User: The target is a helix-turn-helix domain containing protein: MNNKDLQALEKLFGKAVVEKPEKGFYTRREIQKMWNSSEPIISRKLSAALKNGLVEMRMYRVKSGMVTRPVPHYRVK

The starting antibody Fv, numbered sequentially along each chain, is: VH: QVQLVESGGGVVQPGRSLRLSCAASGFTLSKYSMHWVRQAPGKGLEWVAVIEVLFNEIYYTDSVKGRFTISRDNSKNTLYLQMNTLRAEDTAVYYCARLPGPMTYPKGNKEAVWGKGTTVTVSS VL: DIQMTQSPSSLSASVGDRVTITCRASQSIDYDLNWYQQKPGKAPKLLIYAADDLQSGVPSRFSGSGSGTDFTLTISSLQPEDFATYYCQQDMFIPLTFGGGTKVEIK

A model of the two together, with the target as the first chain:
Amino acid sequence: MNNKDLQALEKLFGKAVVEKPEKGFYTRREIQKMWNSSEPIISRKLSAALKNGLVEMRMYRVKSGMVTRPVPHYRVK
Amino acid sequence: QVQLVESGGGVVQPGRSLRLSCAASGFTLSKYSMHWVRQAPGKGLEWVAVIEVLFNEIYYTDSVKGRFTISRDNSKNTLYLQMNTLRAEDTAVYYCARLPGPMTYPKGNKEAVWGKGTTVTVSS
Amino acid sequence: DIQMTQSPSSLSASVGDRVTITCRASQSIDYDLNWYQQKPGKAPKLLIYAADDLQSGVPSRFSGSGSGTDFTLTISSLQPEDFATYYCQQDMFIPLTFGGGTKVEIK
Repeated sequence: MNNKDLQALEKLFGKAVVEKPEKGFYTRREIQKMWNSSEPIISRKLSAALKNGLVEMRMYRVKSGMVTRPVPHYRVK
Repeated sequence: QVQLVESGGGVVQPGRSLRLSCAASGFTLSKYSMHWVRQAPGKGLEWVAVIEVLFNEIYYTDSVKGRFTISRDNSKNTLYLQMNTLRAEDTAVYYCARLPGPMTYPKGNKEAVWGKGTTVTVSS
Repeated sequence: DIQMTQSPSSLSASVGDRVTITCRASQSIDYDLNWYQQKPGKAPKLLIYAADDLQSGVPSRFSGSGSGTDFTLTISSLQPEDFATYYCQQDMFIPLTFGGGTKVEIK
């Protein structure tokens, strides 16, 4: 199911649904796994990259147990 | 036009060293993650090393760690692979490459650029 | 490390045939899967990036699909210039890893 379909369902039923991130957007935890780097190092580097305009951030709703929550996702600009 | 040209390959004995060079033209090398990929005779492709663009971090495949060093000289727009303590299993065509990937800059680099390759033969 | 299992390892086909090559990752790589074509003595050529995005200048008979662990390269009508070896490659995790290749030969 693509994002267009999810948006149509949300309009039709008035519910927040789990979002599929656009290609290239990853959570901090995913990026940490991709590079096999320690959590404090990745956090500092993402913060610097975001501040310097090298990375963009978007919130996507993900399922967390019984609820959906917006979670930051990052992509190289 | 965008181009990568490798040089420095040759035939050497085990335990010796070689330095490969990769000259980039048509783009600024430091704006992209840059890779070395090798292909042993009659075999598939094997990734060797990267300098990634976001954090300037360097990573190697396990079989070359401690023996190979990737580096670049931005003033010459040139990537290097210093290969020490060469082994027979390092025999391959070595490609310099700009590859697509999630951690490349600029975003979603749609183009791959490969050099023609340079041949390294390690034999007694 | 992510293991990329490519099948078949080789196939024989005729011009005009529909060819399907599969690639399976040992764990999810989302959409971070590239397809390359390589002819003997030449460097690889990018065909598909991000699982299903066609590289500029690549004929539309090539298409990619899949996400997560299972990916497919399809050639809708095989042409004489398509006889080559095809590689999948994941670029989500370091080290980057390639499939073992699929050699497409003339029947």

Model: Every structure and change in binding here is a prediction, not a measurement.

User: I'm considering VL Phe93Trp as the first step. Does it bind better or worse than the starting design?

Model: Worse; predicted binding drops. VL Phe93, in CDR-L3, rests against target Lys33 and Met34. The larger indole may not fit there, but the variant has no reliable pose to confirm that. The starting design remains the incumbent, the best so far.

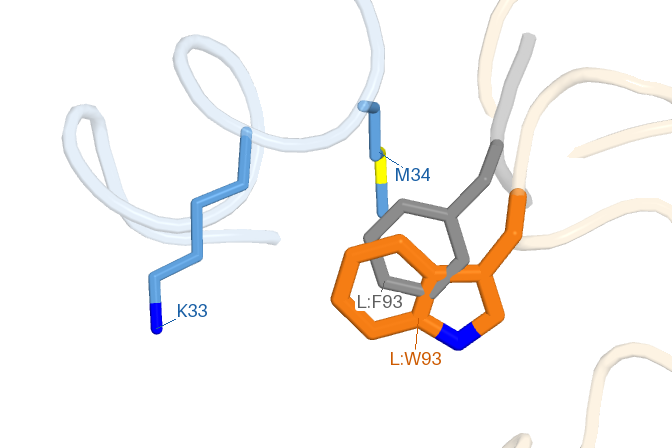
VL Phe93Trp, with the old side chain gray, the new one orange, and target Lys33 and Met34 blue. Only one of the repeated predictions is pictured each time, with dashes for its possible hydrogen bonds; only those that persist from model to model count as bonds in the text.

User: How does VH Tyr59Thr/VL Asp32Glu compare with the incumbent?

Model: It matches it closely in predicted affinity and is not kept. The short VH Thr59 loses the tyrosine's contact with target Trp35, while VL Glu32 keeps the hydrogen bond to target Tyr26 and adds packing against it. Some packing elsewhere disappears, so gains and losses may cancel.

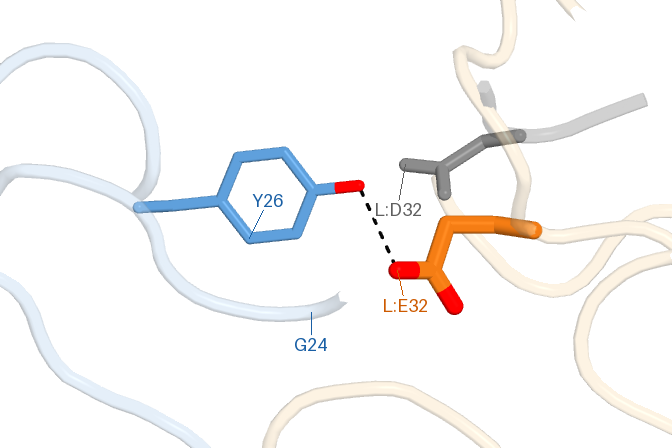
VL Asp32Glu beside target Gly24 and Tyr26.

User: Which way does affinity move with VH Glu57Tyr/VL Ala50Tyr/VL Met92Phe?

Model: Downward, by prediction. In the incumbent, VH Glu57 forms a salt bridge with target Lys45, the VL Ala50 backbone hydrogen-bonds to target Lys23, and VL Met92 touches target Tyr26 and Met34. Lost charge or added bulk could be responsible, but the variant cannot be placed with confidence.

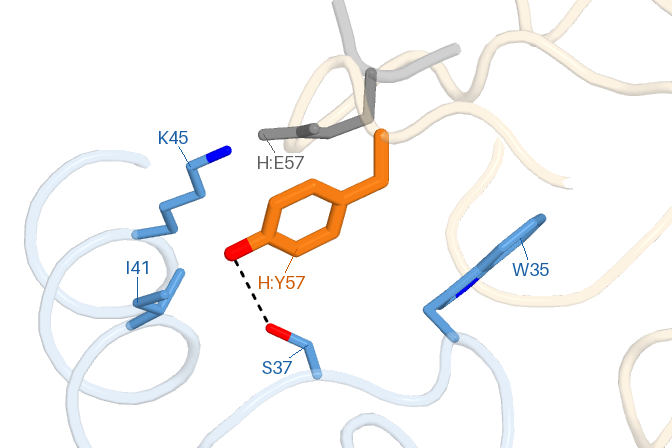
VH Glu57Tyr near target Trp35, Ser37, Ile41 and Lys45.

User: Does VH Lys107Arg bind better or worse?

Model: Better; predicted binding improves, making this the incumbent. Like lysine, this CDR-H3 arginine contacts target Val76 and Lys77 and shares a backbone hydrogen bond with the latter. It adds a hydrogen bond to the target Val76 backbone and lies against target Arg75. Its broad guanidinium group apparently gains enough to outweigh that neighbouring positive charge.

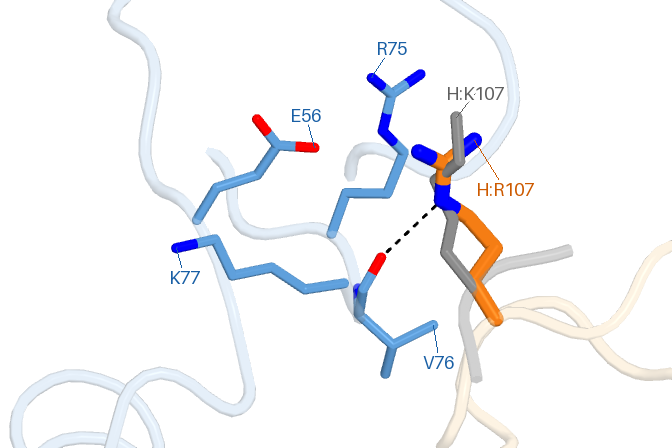
VH Lys107Arg with target Glu56, Arg75, Val76 and Lys77.

User: How does VH Met103Phe/VL Phe93Tyr measure up?

Model: It is predicted to fall short of the incumbent. VH Phe103 keeps methionine's contacts with target Ile31, Trp35 and Val76 and adds Met34, while VL Tyr93 still meets target Lys33 and Met34. VH Tyr59 loses a hydrogen bond to the target Trp35 backbone, but the contacts do not clearly explain the drop.

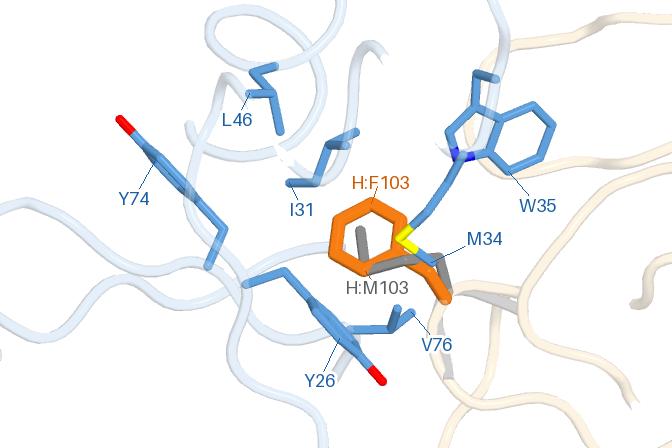
VH Met103Phe among target residues including Ile31, Met34, Trp35 and Val76.

User: Where does VH Tyr105Glu take the affinity?

Model: Sharply downward, in the prediction. VH Tyr105, in CDR-H3, leans on target Leu54. The variant has no dependable pose, but a carboxylate is probably a poor substitute for an aromatic ring against a hydrophobic side chain.

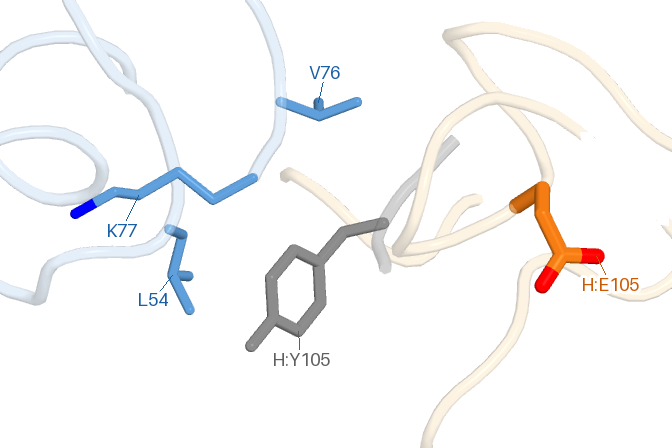
VH Tyr105Glu superimposed on the earlier design's pose, near target Leu54, Val76 and Lys77.

User: Would VH Glu52Asp/VL Asp32Glu bind better or worse?

Model: Better; computed binding improves, and both mutations join the incumbent. The shorter VH Asp52 stays against target Trp35 but gives up its hydrogen bond. The longer VL Glu32 again adds packing to its hydrogen bond with target Tyr26. Elsewhere, VH Glu57 gains packing with target Lys45, and VH Tyr105 with target Val76. Neither mutation appears alone, so the credit belongs to the pair.

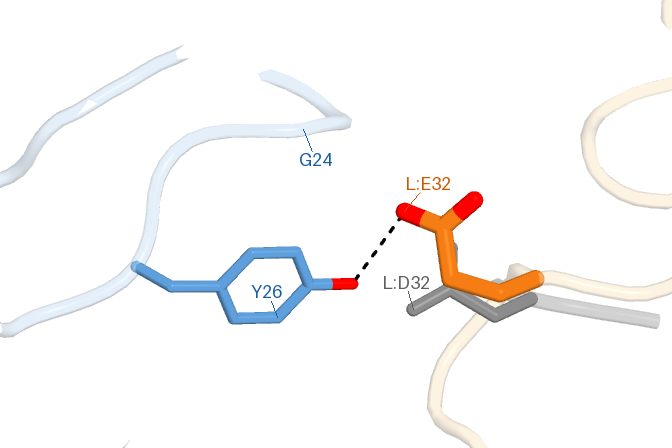
VL Asp32Glu next to target Gly24 and Tyr26.

User: How does VH Phe55Trp/VH Arg107Met compare with the incumbent?

Model: It falls far short in predicted affinity. VH Phe55, in CDR-H2, nestles among target Ile31, Trp35, Ile42, Lys45, Leu46 and Ala49. Tryptophan may overfill this largely hydrophobic pocket, and methionine cannot donate arginine's hydrogen bond to the target Val76 backbone. Without a trustworthy pose, both explanations remain inferences.

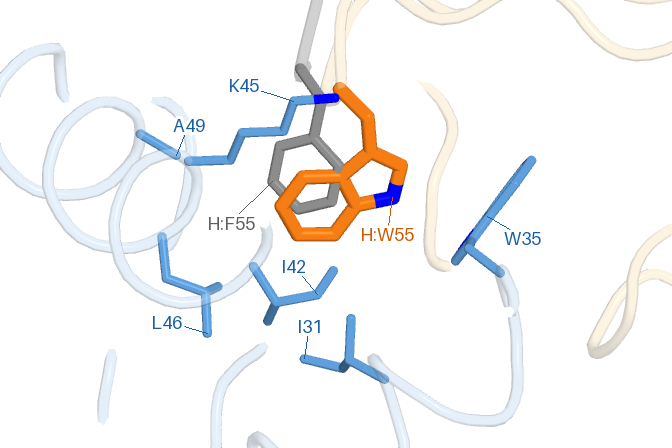
VH Phe55Trp amid target Ile31, Trp35, Ile42, Lys45, Leu46 and Ala49.

User: Which direction does affinity take with VH Tyr59Phe/VL Asp52Phe/VL Ile94Leu?

Model: Downward, as modelled. VH Phe59 and VL Leu94 both stay against target Trp35, but VL Phe52 gives up aspartate's salt bridge to target Lys23 and finds no lasting contact instead. VL Asp30 also loses hold of target Tyr26. The missing charge pair is a plausible cause, though this step does not isolate it.

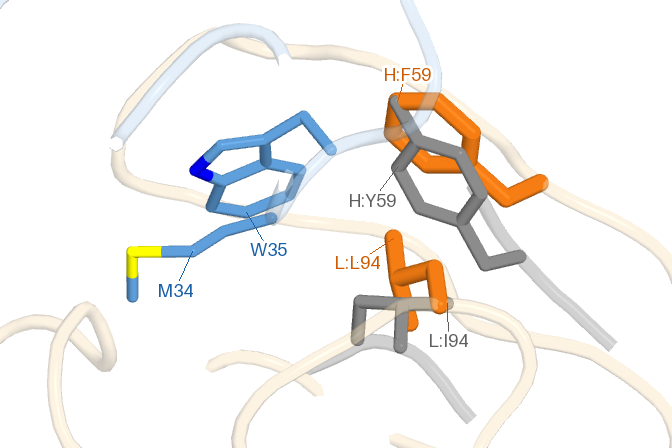
VL Ile94Leu and VH Tyr59Phe with target Met34 and Trp35.

User: I'm weighing VH Arg107Lys/VL Glu32Phe. Is binding better or worse?

Model: Worse; binding is expected to drop. VH Lys107 makes no consistent contact here, so arginine's hold on target Arg75 through Lys77 is gone. VL Phe32 touches target Tyr26 but cannot replace glutamate's hydrogen bond. Either loss could matter.

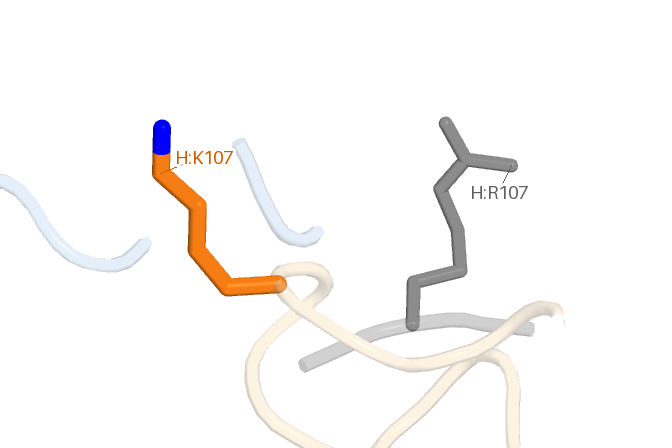
VH Arg107Lys, with the old binder superimposed on the new pose and no target residue near enough to draw.

User: How does VH Tyr105Glu fare against the present incumbent?

Model: It again falls far short by prediction. The tyrosine now lies across target Leu54, Val76 and Lys77, whereas glutamate only grazes Val76. VH Arg107 also loses its packing and hydrogen bond with target Val76. The same result in two backgrounds suggests that this patch prefers a large, uncharged side chain.

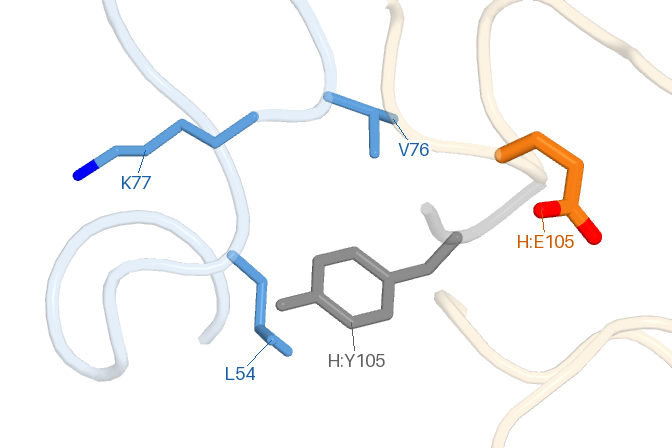
VH Tyr105Glu beside target Leu54, Val76 and Lys77.

User: Which way does VH Phe55Lys/VH Arg107Tyr/VL Ile94Val shift affinity?

Model: Steeply downward, as computed. Lysine would bring a charge into the hydrophobic pocket around VH Phe55, tyrosine removes the guanidinium beside target Val76, and valine offers target Trp35 less surface. These are possibilities only, since no convincing pose emerges.

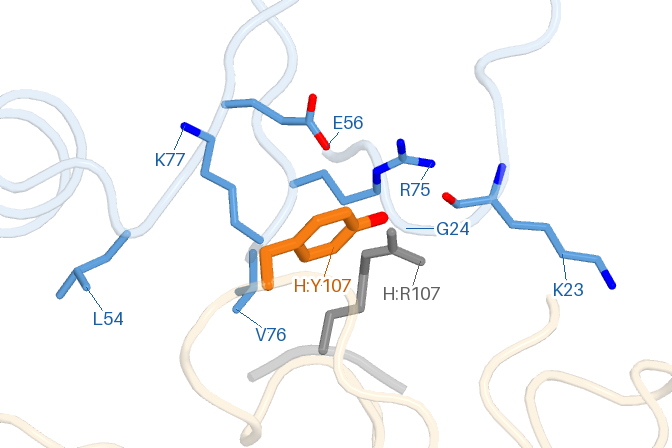
VH Arg107Tyr superimposed on the earlier design's pose, near target residues including Glu56, Arg75, Val76 and Lys77.

User: Does VH Met103Trp/VH Arg107Lys/VL Ile94Val bind better or worse?

Model: Much worse; predicted binding drops heavily. VH Trp103 reaches target Tyr26, Ile31 and Val76 beyond methionine's Met34 and Trp35, and VL Val94 keeps isoleucine's contacts. However, VH Lys107 lacks the hydrogen bond to target Val76, and VH Leu54, Pro102 and Tyr105 each lose packing. The bulky indole may displace its neighbours, though its share of the loss is unknown.

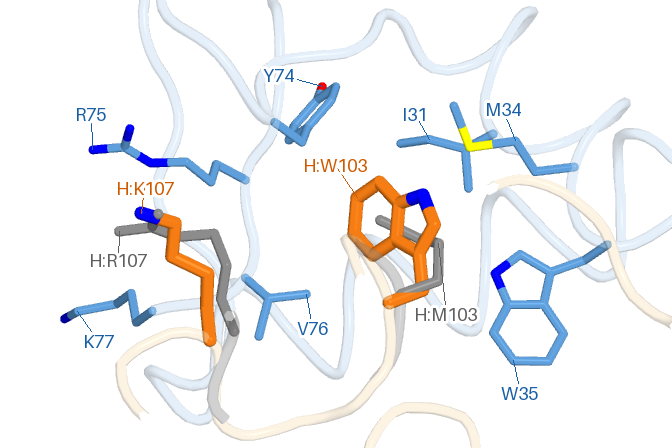
VH Met103Trp and VH Arg107Lys with target Ile31, Met34, Trp35 and Tyr74 through Lys77.

User: How does VL Asp30Phe/VL Ile94Phe/VL Leu96Tyr compare?

Model: It outperforms the incumbent in predicted affinity and replaces it. VL Phe30 loses aspartate's hydrogen bond to target Tyr26 but stays against that ring and reaches target Glu30. VL Phe94 keeps the backbone hydrogen bond with target Met34 and the contact with Trp35. VL position 96 has no stable target contact before or after. Pairing aromatic rings may help, but no single mutation can be credited.

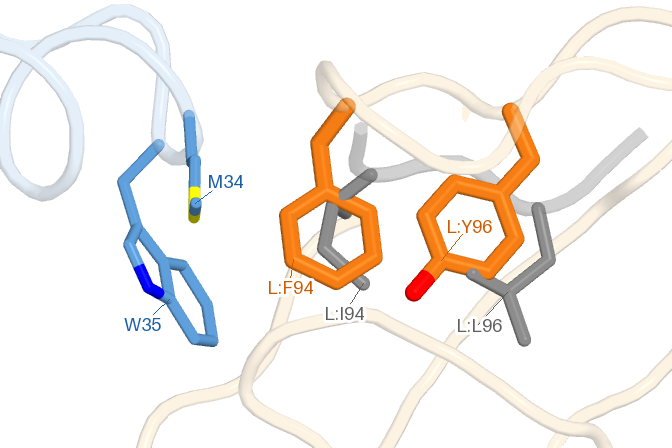
VL Ile94Phe and VL Leu96Tyr with target Met34 and Trp35.

User: Where does affinity go with VH Pro102Phe/VL Tyr31Gln?

Model: Downward, in the prediction. VH Phe102 adds target Ile31 to proline's contacts with Tyr26 and Met34, and VL Gln31 still touches target Lys23. Yet VH Arg107 loses its hydrogen bond to target Val76, and VL Phe30 leaves target Glu30. Proline may help shape CDR-H3, although either mutation could be responsible.

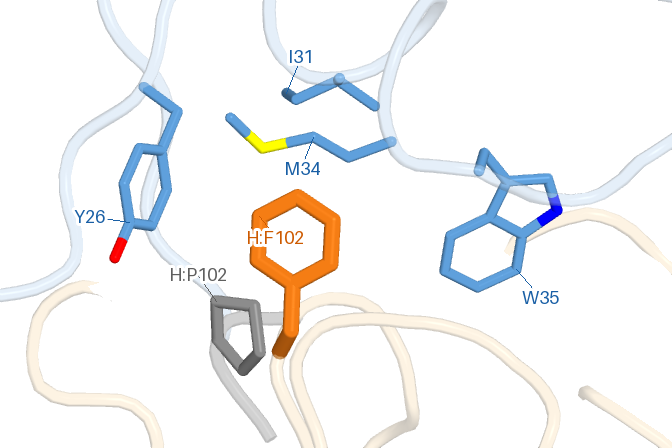
VH Pro102Phe near target Tyr26, Ile31, Met34 and Trp35.

User: Which design is best overall?

Model: The one carrying VH Glu52Asp/VH Lys107Arg/VL Asp30Phe/VL Asp32Glu/VL Ile94Phe/VL Leu96Tyr. It is predicted to bind far better than the start, with moderate confidence in the modelled interface.

Its sequence is: VH: QVQLVESGGGVVQPGRSLRLSCAASGFTLSKYSMHWVRQAPGKGLEWVAVIDVLFNEIYYTDSVKGRFTISRDNSKNTLYLQMNTLRAEDTAVYYCARLPGPMTYPRGNKEAVWGKGTTVTVSS VL: DIQMTQSPSSLSASVGDRVTITCRASQSIFYELNWYQQKPGKAPKLLIYAADDLQSGVPSRFSGSGSGTDFTLTISSLQPEDFATYYCQQDMFFPYTFGGGTKVEIK

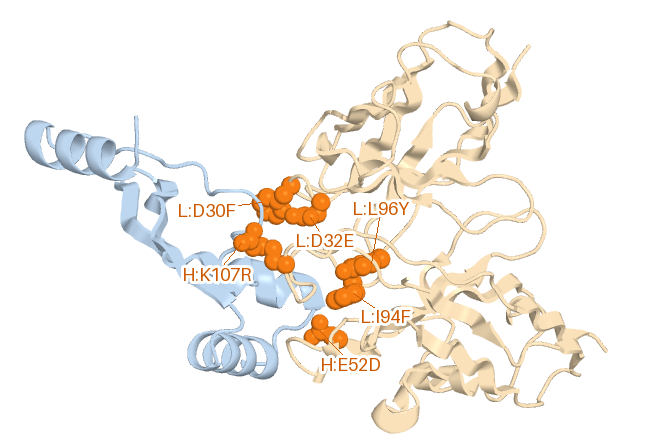
The whole final complex, with the target pale blue, the binder pale orange and the mutated side chains as orange spheres.

User: What does this target want from a binder?

Model: The predictions favor a closely fitted hydrophobic centre. That means VH Phe55 in the pocket by target Ile42 and Leu46, compact VH Pro102 and flexible VH Met103 against target Met34, and aromatic VH Tyr105 on target Leu54. Phenylalanines at VL 30, 93 and 94 cover target Tyr26, Met34 and Trp35.

Around that centre, they favor polar partners: VH Arg107 bonding to the target backbone and, in the final model, pairing with target Glu56; VL Glu32 at target Tyr26; VH Glu57 at target Lys45; and VL Asp52 and Asp53 at target Lys23.

Single mutations give the clearest advice: prefer arginine to lysine at VH 107, and avoid glutamate at VH 105 and tryptophan at VL 93. Combined steps argue more tentatively against replacing VH Phe55, putting aromatic rings at VH 102 or 103, or removing the acids that face the target's lysines.